# An antibody Fv against an archaeal HxlR-type protein

The target is an HTH hxlR-type domain-containing protein from unclassified Theionarchaea, possibly just one domain of it.

Target: MKIQEAFFKMLGSKAAVRILQYLGTEKRVKYRDLQQFVNTHTLNVRIKDLLNHGLIEHHLTREETRREWYELTEKGKKVVELLDKLIETVEY

Starting Fv: VH: QVQLVQSGAEVKKPGASVKVSCKASGYTFTGFYINWVRQAPGQGLEWMGDIDAKNGNTQYDKKFQGRVTMTRDTSISTAYMELSRLRSDDTAVYYCARALVFFGIKLGAAVWGQGTTVTVSS VL: DIQMTQSPSFLSASVGDRVTITCRASQGIVNDLAWYQQKPEKAPKRLIYAADRLSSGVPSRFSGSGSGTEFTLTISSLQPEDFATYYCQQVFSDTSTFGQGTKLEIK

Predicted complex (target, then binder):
């Protein structure tokens, strides 16, 4: 599968766009917050896909308590902006 | 230009039915949902239901289940809302509105019809 | 059913004021909320979708914020054409609901 076909297939997969838009609204998002969108198995696959395409990044700190979260990368922010433009184009 | 044009005003007696039409133009009709929203005089917006223009599947607010039927005719790009057993408190402006579902996410309605006034007088 | 409660129901303000309208959902709706403006005898106009994304053609003085159960529409500097009724709408569940509305009048 060519790279551009894999990218669009990934965006069309269950919850991919919804996770990206949610991260665009929320700055730091925990794994548990994303479980509201899909089951655990599907979520693990989606997170791996989004990480591999460089759209999100994983953060971990190991101070007194372990803290983990996800954020959009700069590429991910640009993708969300382009998705917003697609919405505008399709709606008008 | 994306446009929704609704049928004209109606005056009905209690117990009758009304069928409002909503003709779509300027876009691929089967690619979107049509929502029906009403507004009684001096009151707020009330969501009644929606229909998937592609397959005809509907969702209705519980308040209207049993009295409302939403349909569409894809050959003429037209959606319909029929409300039966009318009461005086069904007097309202009825709007159709086109809603985009983007990758499974509902965004609300960006394009609205002009509204159809239905008056139910005893 | 998810209930949407707006506050205030009625607001009087002057041109140039910063105006804030709140909407609360009876359960979490993530960011699946839209804001509408409606002027007398006109169809509603969507201002905001997905809680904080500005619809095409809407002036930048309008902004939205919030997620979960608490949402806010802000008009940073009120203009004469902004006197209208404002509605929130949850689009999270299969059956959508509107807030009861906030009527904004000129003082």
């Amino acid at each position: 599968m060519k790279i551009q076909e894999a990218f669009f297939k990934m965006l069309g997969s269950k919850a991919a766009v919804r996770i990206l838009q949610y991260l665009g609204t929320e700055k730091r998002v925990k794994y548990r917050d994303l479980q509201q969108f899909v089951n655990t198995h599907t979520l693990n696959v989606r997170i791996k896909d989004l990480l591999n395409h460089g759209l999100i990044e994983h953060h971990l700190t190991r101070e007194e308590t372990r803290r983990e979260w996800y954020e959009l990368t700069e590429k991910g922010k640009k993708v969300v902006e382009l998705l917003d433009k697609l919405i505008e184009t399709v709606e008008y | 230009q994306v446009q929704l044009v609704q049928s004209g005003a109606e005056v009905k007696k209690p117990g009758a039915s009304v069928k409002v039409s909503c003709k779509a133009s300027g876009y691929t009709f089967t690619g979107f949902y049509i929502n029906w929203v009403r507004q009684a005089p001096g009151q707020g917006l009330e969501w009644m239901g929606d229909i998937d223009a592609k397959n005809g599947n509907t969702q209705y607010d519980k308040k209207f289940q049993g009295r409302v039927t939403m349909t569409r005719d894809t050959s003429i790009s037209t959606a319909y809302m029929e409300l039966s057993r009318l009461r005086s408190d069904d007097t309202a402006v009825y709007y159709c509105a086109r809603a985009l579902v983007f990758f499974g996410i509902k965004l609300g309605a960006a394009v609205w019809g002009q509204g159809t006034t239905v008056t139910v007088s005893s | 059913d998810i209930q949407m409660t707006q506050s205030p129901s009625f607001l009087s303000a002057s041109v140039g004021d910063r105006v804030t309208i709140t909407c609360r959902a009876s359960q979490g709706i993530v960011n699946d909320l839209a804001w509408y403006q409606q002027k007398p005898e006109k169809a509603p106009k969507r201002l905001i979708y997905a809680a904080d994304r500005l619809s095409s053609g809407v002036p930048s003085r309008f902004s939205g914020s919030g997620s979960g159960t608490e949402f806010t529409l802000t008009i940073s500097s009120l203009q004469p054409e902004d006197f209208a009724t404002y509605y929130c709408q949850q689009v999270f569940s299969d059956t959508s609901t509107f807030g009861q509305g906030t009527k904004l009048e000129i003082k």

Binder residues carry the prefix HC or LC, for heavy or light chain, and unprefixed residues belong to the target. Numbering is sequential along each chain.

The site is mostly helical. The heavy-chain loop CDR-H3 covers a hydrophobic surface that includes Leu11, Val17, Leu83, Leu86, Ile87 and Val90. The light chain meets Tyr22, Thr25 and Phe37, and forms salt bridges from LC Asp32 to Arg18, LC Arg46 to Glu91 and LC Arg53 to Asp84.

All structures and binding outcomes here come from computation, not measurement. Each mutant is made from the incumbent, the best design so far.

## 1. HC A99S/I105L

HC A99S/I105L is predicted to boost binding and becomes the incumbent. HC residue 99 has no steady target contact in either form. HC Ile105 lies against Val17 and Arg18, whereas the leucine meets Gln21, to which LC Arg53 gains a hydrogen bond. Either edit could be responsible.

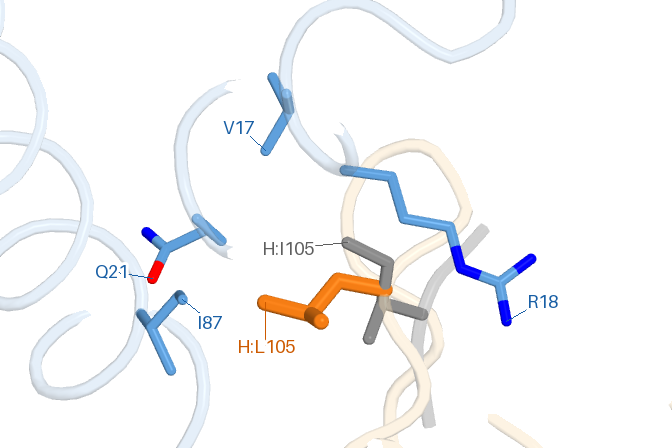
HC I105L, with the old side chain gray, the new one orange, and target Val17, Arg18, Gln21 and Ile87 blue. Here and below, any dashes link polar atoms that lie close in one sampled model; the discussion ignores those that don't recur across predictions.

## 2. HC N57E/G104Y

With HC N57E/G104Y, predicted binding is essentially unchanged, and the incumbent stays. HC Gly104 only grazes Arg18, while the tyrosine rests on loop residues Ser13 and Lys14. HC residue 57 remains without steady contact. Losses at Val17 and Gln21 may offset the added packing.

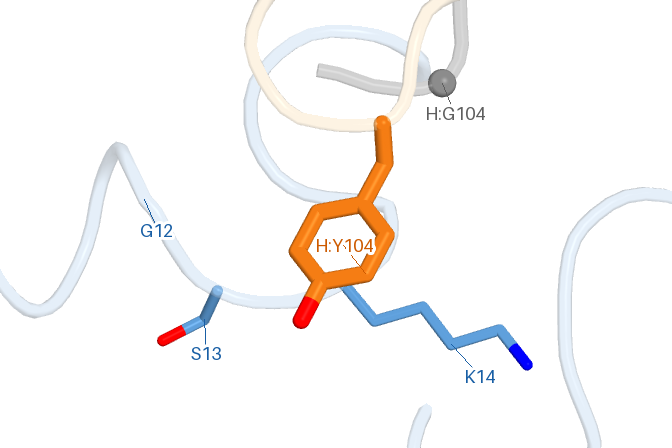
HC G104Y beside Gly12, Ser13 and Lys14.

## 3. HC L105Q

HC L105Q scores about level with the incumbent and is not kept. The glutamine leans on Arg18 instead of Gln21, and LC Arg53 loses a hydrogen bond to Gln21. Neither these Gln21 contacts nor a hydrophobic side chain here appears essential.

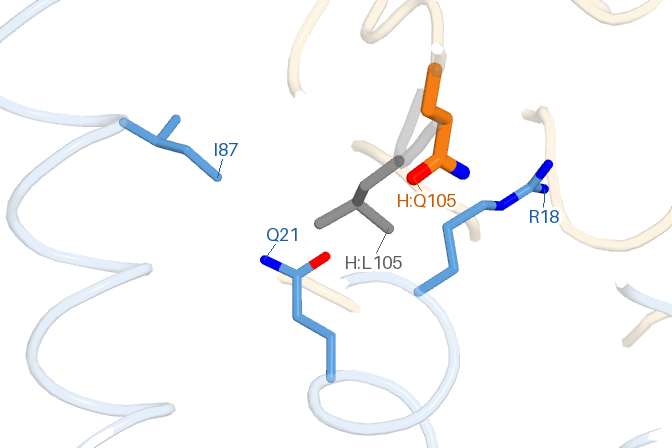
HC L105Q with Arg18, Gln21 and Ile87.

## 4. HC L105F / LC D52E

HC L105F / LC D52E is predicted to diminish binding. The phenylalanine trades Gln21 for Val17 and Arg18. LC Glu52 keeps the aspartate's hydrogen bond to Thr25, but its longer side chain brings negative charge near Glu26. Repulsion, the ring's bulk or both may be at fault.

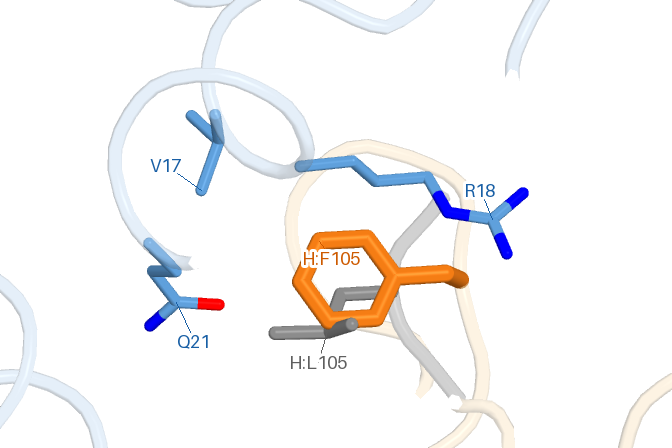
HC L105F near Val17, Arg18 and Gln21, with the old binder overlaid on the new pose.

## 5. HC R98W / LC D32G

HC R98W / LC D32G scores below the incumbent. The tryptophan still touches Glu91 but lacks the arginine's hydrogen bond to its backbone. Glycine, with no side chain, cannot replace the salt bridge from LC Asp32 to Arg18. Both losses plausibly contribute.

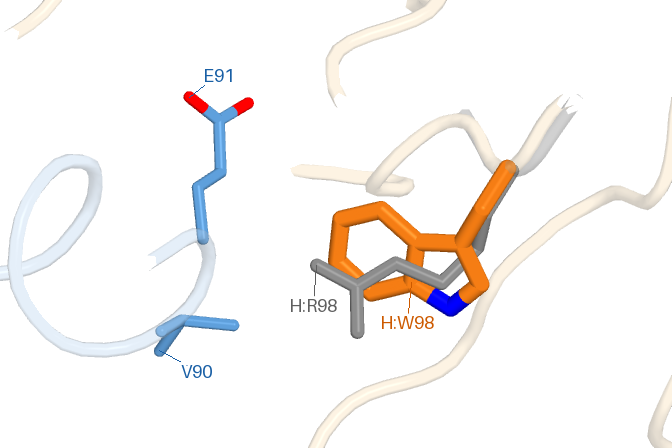
HC R98W near Val90 and Glu91, with the old binder overlaid on the new pose.

## 6. HC L100K / LC V30S

For HC L100K / LC V30S, predicted binding is reduced. The lysine keeps the leucine's contact with Val90 but not with Glu91, and forms no salt bridge. LC Ser30 hydrogen-bonds to Arg18, giving up the valine's packing against Tyr22, Gln36 and Phe37. Polar groups probably suit these largely nonpolar surfaces less well.

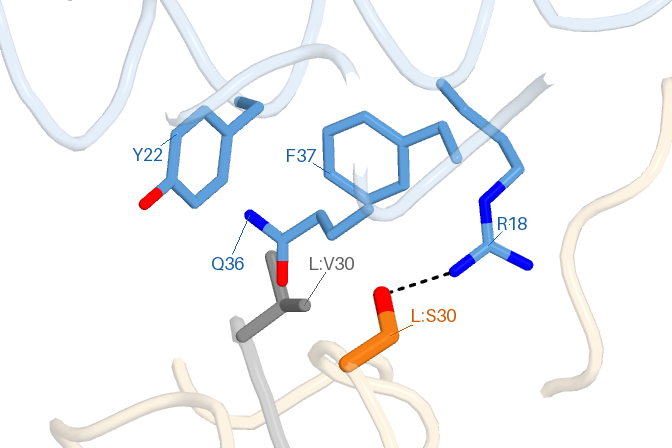
LC V30S among Arg18, Tyr22, Gln36 and Phe37.

## 7. HC L105I / LC D52S

HC L105I / LC D52S leaves predicted binding about the same, so the incumbent stands. The restored isoleucine returns from Gln21 to Val17 and Arg18. LC Ser52 touches and hydrogen-bonds to Thr25 as the aspartate does, suggesting that this position needs no charge.

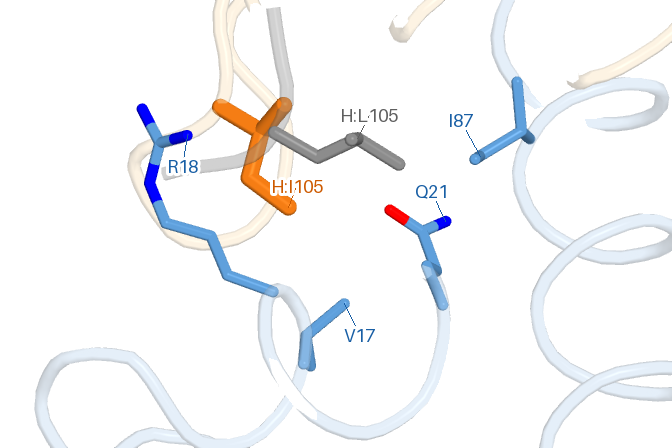
HC L105I with Val17, Arg18, Gln21 and Ile87.

## 8. HC G104Y / LC D52A

HC G104Y / LC D52A scores above the incumbent, and both edits carry forward. The tyrosine again covers Ser13 and Lys14, and this time its backbone hydrogen-bonds to Arg18. LC Ala52 stays against Thr25 without a hydrogen bond, while HC Leu105 shifts from Gln21 to Arg18. Since the tyrosine brings no net gain in mutant 2, the combination may matter, perhaps because it also removes an acid near Glu26.

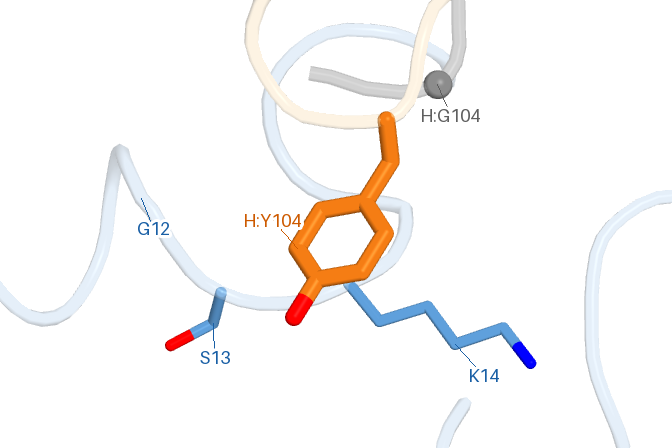
HC G104Y with Gly12, Ser13 and Lys14.

## 9. HC L105W / LC R53L

HC L105W / LC R53L is predicted to diminish binding. The tryptophan extends the leucine's Arg18 contact to Val17 and Gln21, but HC Tyr104 loses its backbone bond to Arg18. LC Leu53 touches Gln21 and Thr25, yet cannot make the arginine's hydrogen bond to Thr25 or salt bridge to Asp84. The extra packing apparently fails to repay these polar losses.

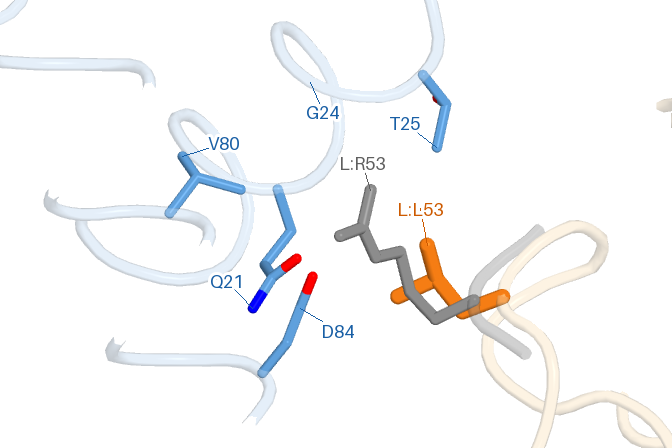
LC R53L among Gln21, Gly24, Thr25, Val80 and Asp84.

## 10. LC N31D/R53N

With LC N31D/R53N, predicted binding is reduced. LC Asp31 turns a hydrogen bond with Arg18 into a salt bridge, but the short LC Asn53 loses Asp84 and scarcely reaches Gln21 and Thr25. The HC Tyr104 backbone bond also goes. The new ion pair seems insufficient compensation.

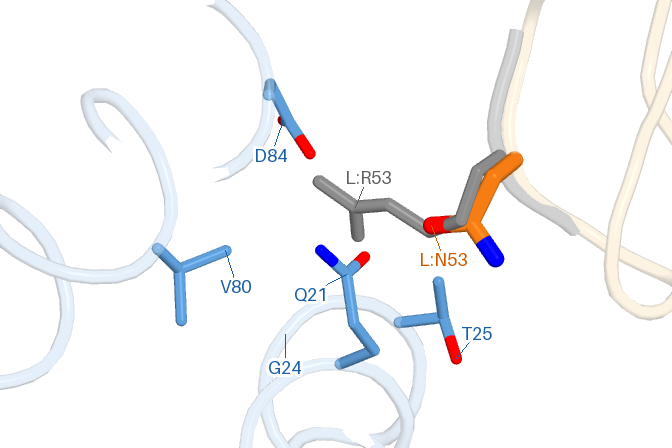
LC R53N with Gln21, Thr25 and Asp84.

## 11. HC L105Y / LC A52N

HC L105Y / LC A52N scores below the incumbent. Both positions retain their packing and add hydrogen bonds, the tyrosine to Gln21 and the asparagine to Thr25 and Glu26. However, HC Phe103 leaves Leu11 and HC Tyr104 loses its bond to Arg18. New hydrogen bonds may yield little when they merely replace bonds to water.

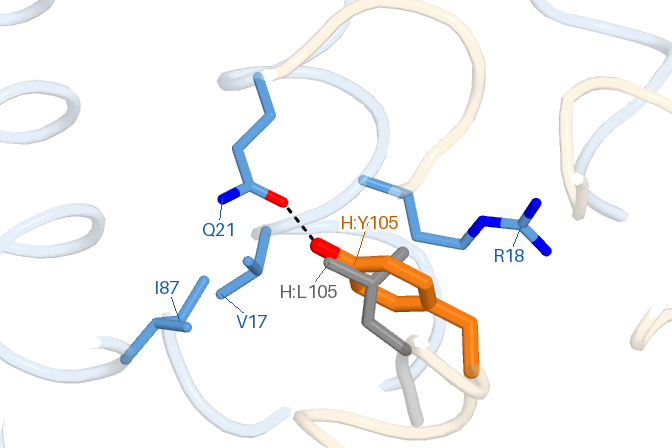
HC L105Y beside Val17, Arg18, Gln21 and Ile87.

## 12. HC R98M / LC R53T

The pair HC R98M / LC R53T is predicted to diminish binding. Methionine forfeits the hydrogen bond to the Glu91 backbone, and threonine only brushes Gln21, Thr25 and Asp84. Neither has arginine's reach or charge, a likely explanation, though their shares cannot be separated.

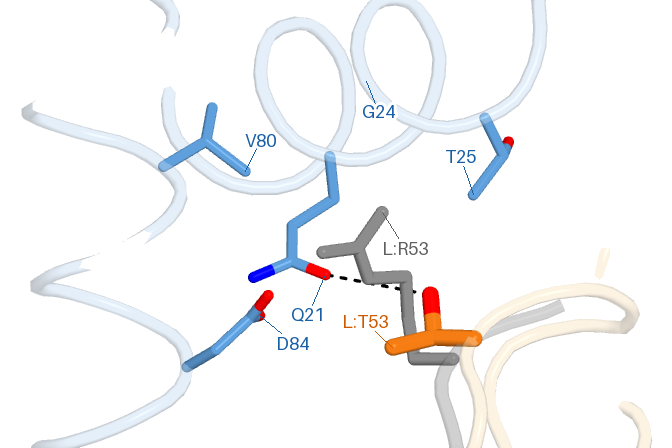
LC R53T with Gln21, Thr25 and Asp84.

## 13. HC F103M / LC S56T

After HC F103M / LC S56T, predicted binding is effectively unchanged, and neither edit is kept. Methionine preserves the ring's contacts with Gly12 and Val17, though not Leu11. Threonine still meets Glu88, without the serine's hydrogen bond. Both positions seem to tolerate similar chemistry.

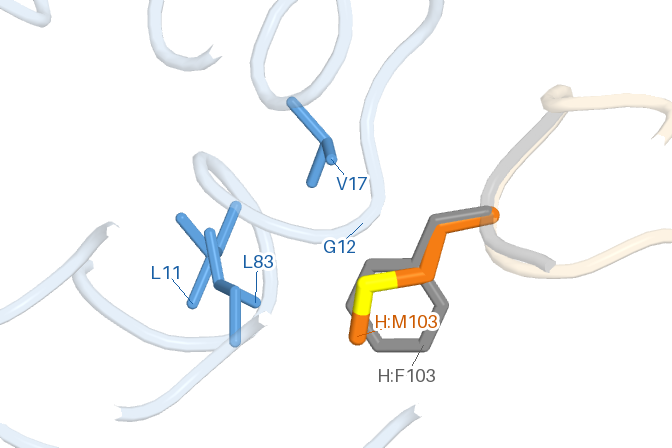
HC F103M among Leu11, Gly12, Val17 and Leu83.

## 14. HC F103G / LC V91G

HC F103G / LC V91G scores far below the incumbent. Removing the ring abandons Leu11 and Gly12 and leaves only a trace of contact with Val17. LC residue 91 has no steady target contact before or after, but the valine could support the binding loops. Lost hydrophobic burial and added flexibility may compound each other.

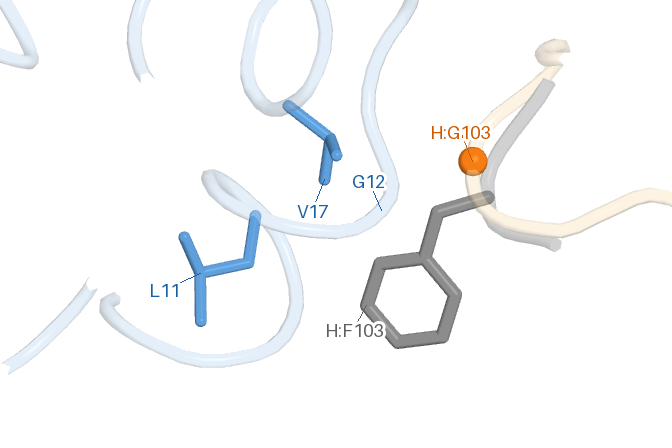
HC F103G beside Leu11, Gly12 and Val17.

## 15. HC L105Y/L107F

For HC L105Y/L107F, predicted binding is reduced. The tyrosine adds Val17 to the Arg18 contact, and the phenylalanine settles on Ile87, which HC Leu107 hardly reaches. Meanwhile LC Tyr49 loses Ile87 and HC Tyr104 loses its bond to Arg18, suggesting that the larger rings displace their neighbors.

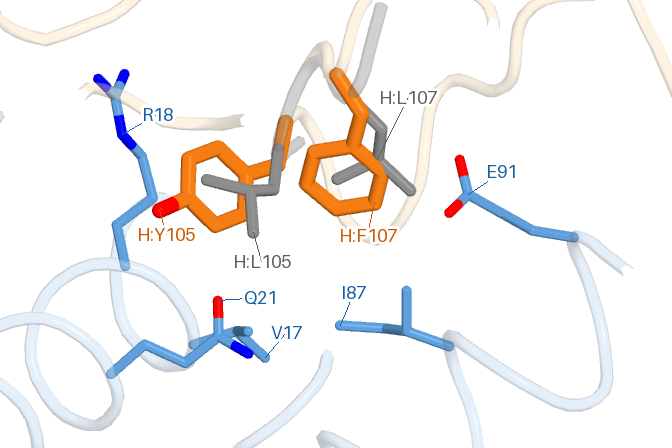
HC L105Y/L107F with Val17, Arg18, Gln21, Ile87 and Glu91.

## 16. LC N31Y/R53V

LC N31Y/R53V roughly ties with the incumbent and is set aside. Where LC Asn31 simply hydrogen-bonds to Arg18, the tyrosine bonds to that residue's backbone and nestles against Arg18, Tyr22 and Phe37. LC Val53 gives up the Asp84 salt bridge and Thr25 hydrogen bond. Because the other mutants lacking LC Arg53 all score lower, the aromatic packing may be compensating.

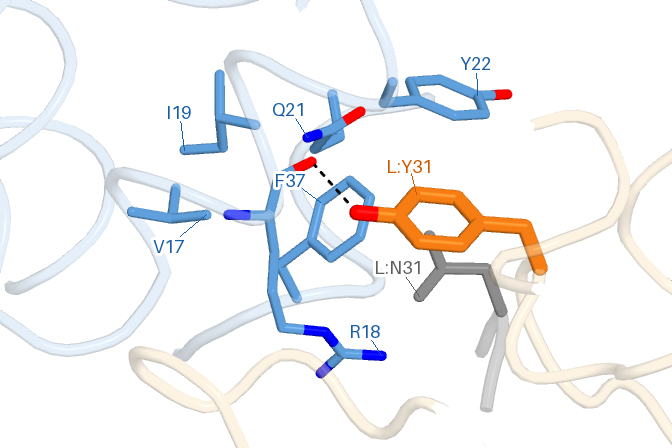
LC N31Y among Arg18, Gln21, Tyr22 and Phe37.

## 17. LC V30I

With LC V30I, predicted binding is improved, and the edit is kept. The valine touches Gln36 and Phe37, whereas the isoleucine spans Phe37 and Arg18. HC Leu105 also gains contact with Val17. This edit stands alone and earns the credit, probably because its extra carbon fits the surface better while keeping it nonpolar.

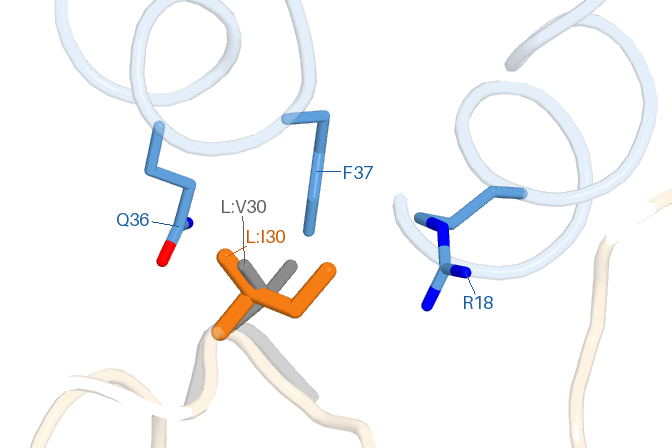
LC V30I beside Arg18, Gln36 and Phe37.

## The resulting design and the target's preferences

Mutant 17 is the best design overall and scores far above the start. It carries HC A99S/G104Y/I105L and LC V30I/D52A.

Final Fv: VH: QVQLVQSGAEVKKPGASVKVSCKASGYTFTGFYINWVRQAPGQGLEWMGDIDAKNGNTQYDKKFQGRVTMTRDTSISTAYMELSRLRSDDTAVYYCARSLVFFYLKLGAAVWGQGTTVTVSS VL: DIQMTQSPSFLSASVGDRVTITCRASQGIINDLAWYQQKPEKAPKRLIYAAARLSSGVPSRFSGSGSGTEFTLTISSLQPEDFATYYCQQVFSDTSTFGQGTKLEIK

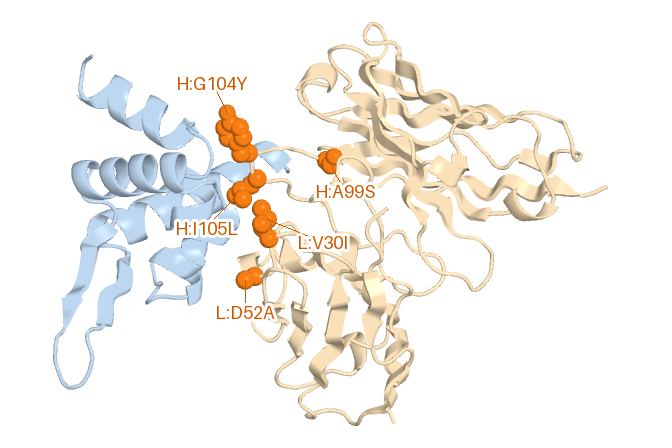
The final complex, with the target pale blue, the binder pale orange and side chains that differ from the start as orange spheres.

The predictions favor a largely hydrophobic CDR-H3, with HC Leu100 on Val90, HC Phe103 (or perhaps methionine) on Gly12 and Val17, and HC Tyr104 over Ser13 and Lys14. HC Phe102 covers Leu83, Leu86 and Ile87, though no mutant tests it. Against Phe37, isoleucine at LC position 30 is the one gain traced to a single edit.

Around this packing, they favor keeping the charged partners: LC Asp32 for Arg18, LC Arg53 for Asp84 and Thr25, and HC Arg98 for the Glu91 backbone. That evidence comes from paired edits, and the bridge from LC Arg46 to Glu91 is untested. A small neutral residue appears to suit LC position 52, and tyrosine at LC position 31 merits a test with LC Arg53 intact.

The predictions argue against a long acid near Glu26, polar replacements at HC position 100 and LC position 30, and aromatic rings at HC position 105, where leucine, isoleucine and glutamine are all tolerated. Above all, they disfavor stripping HC Phe103 and LC Val91 together down to glycine.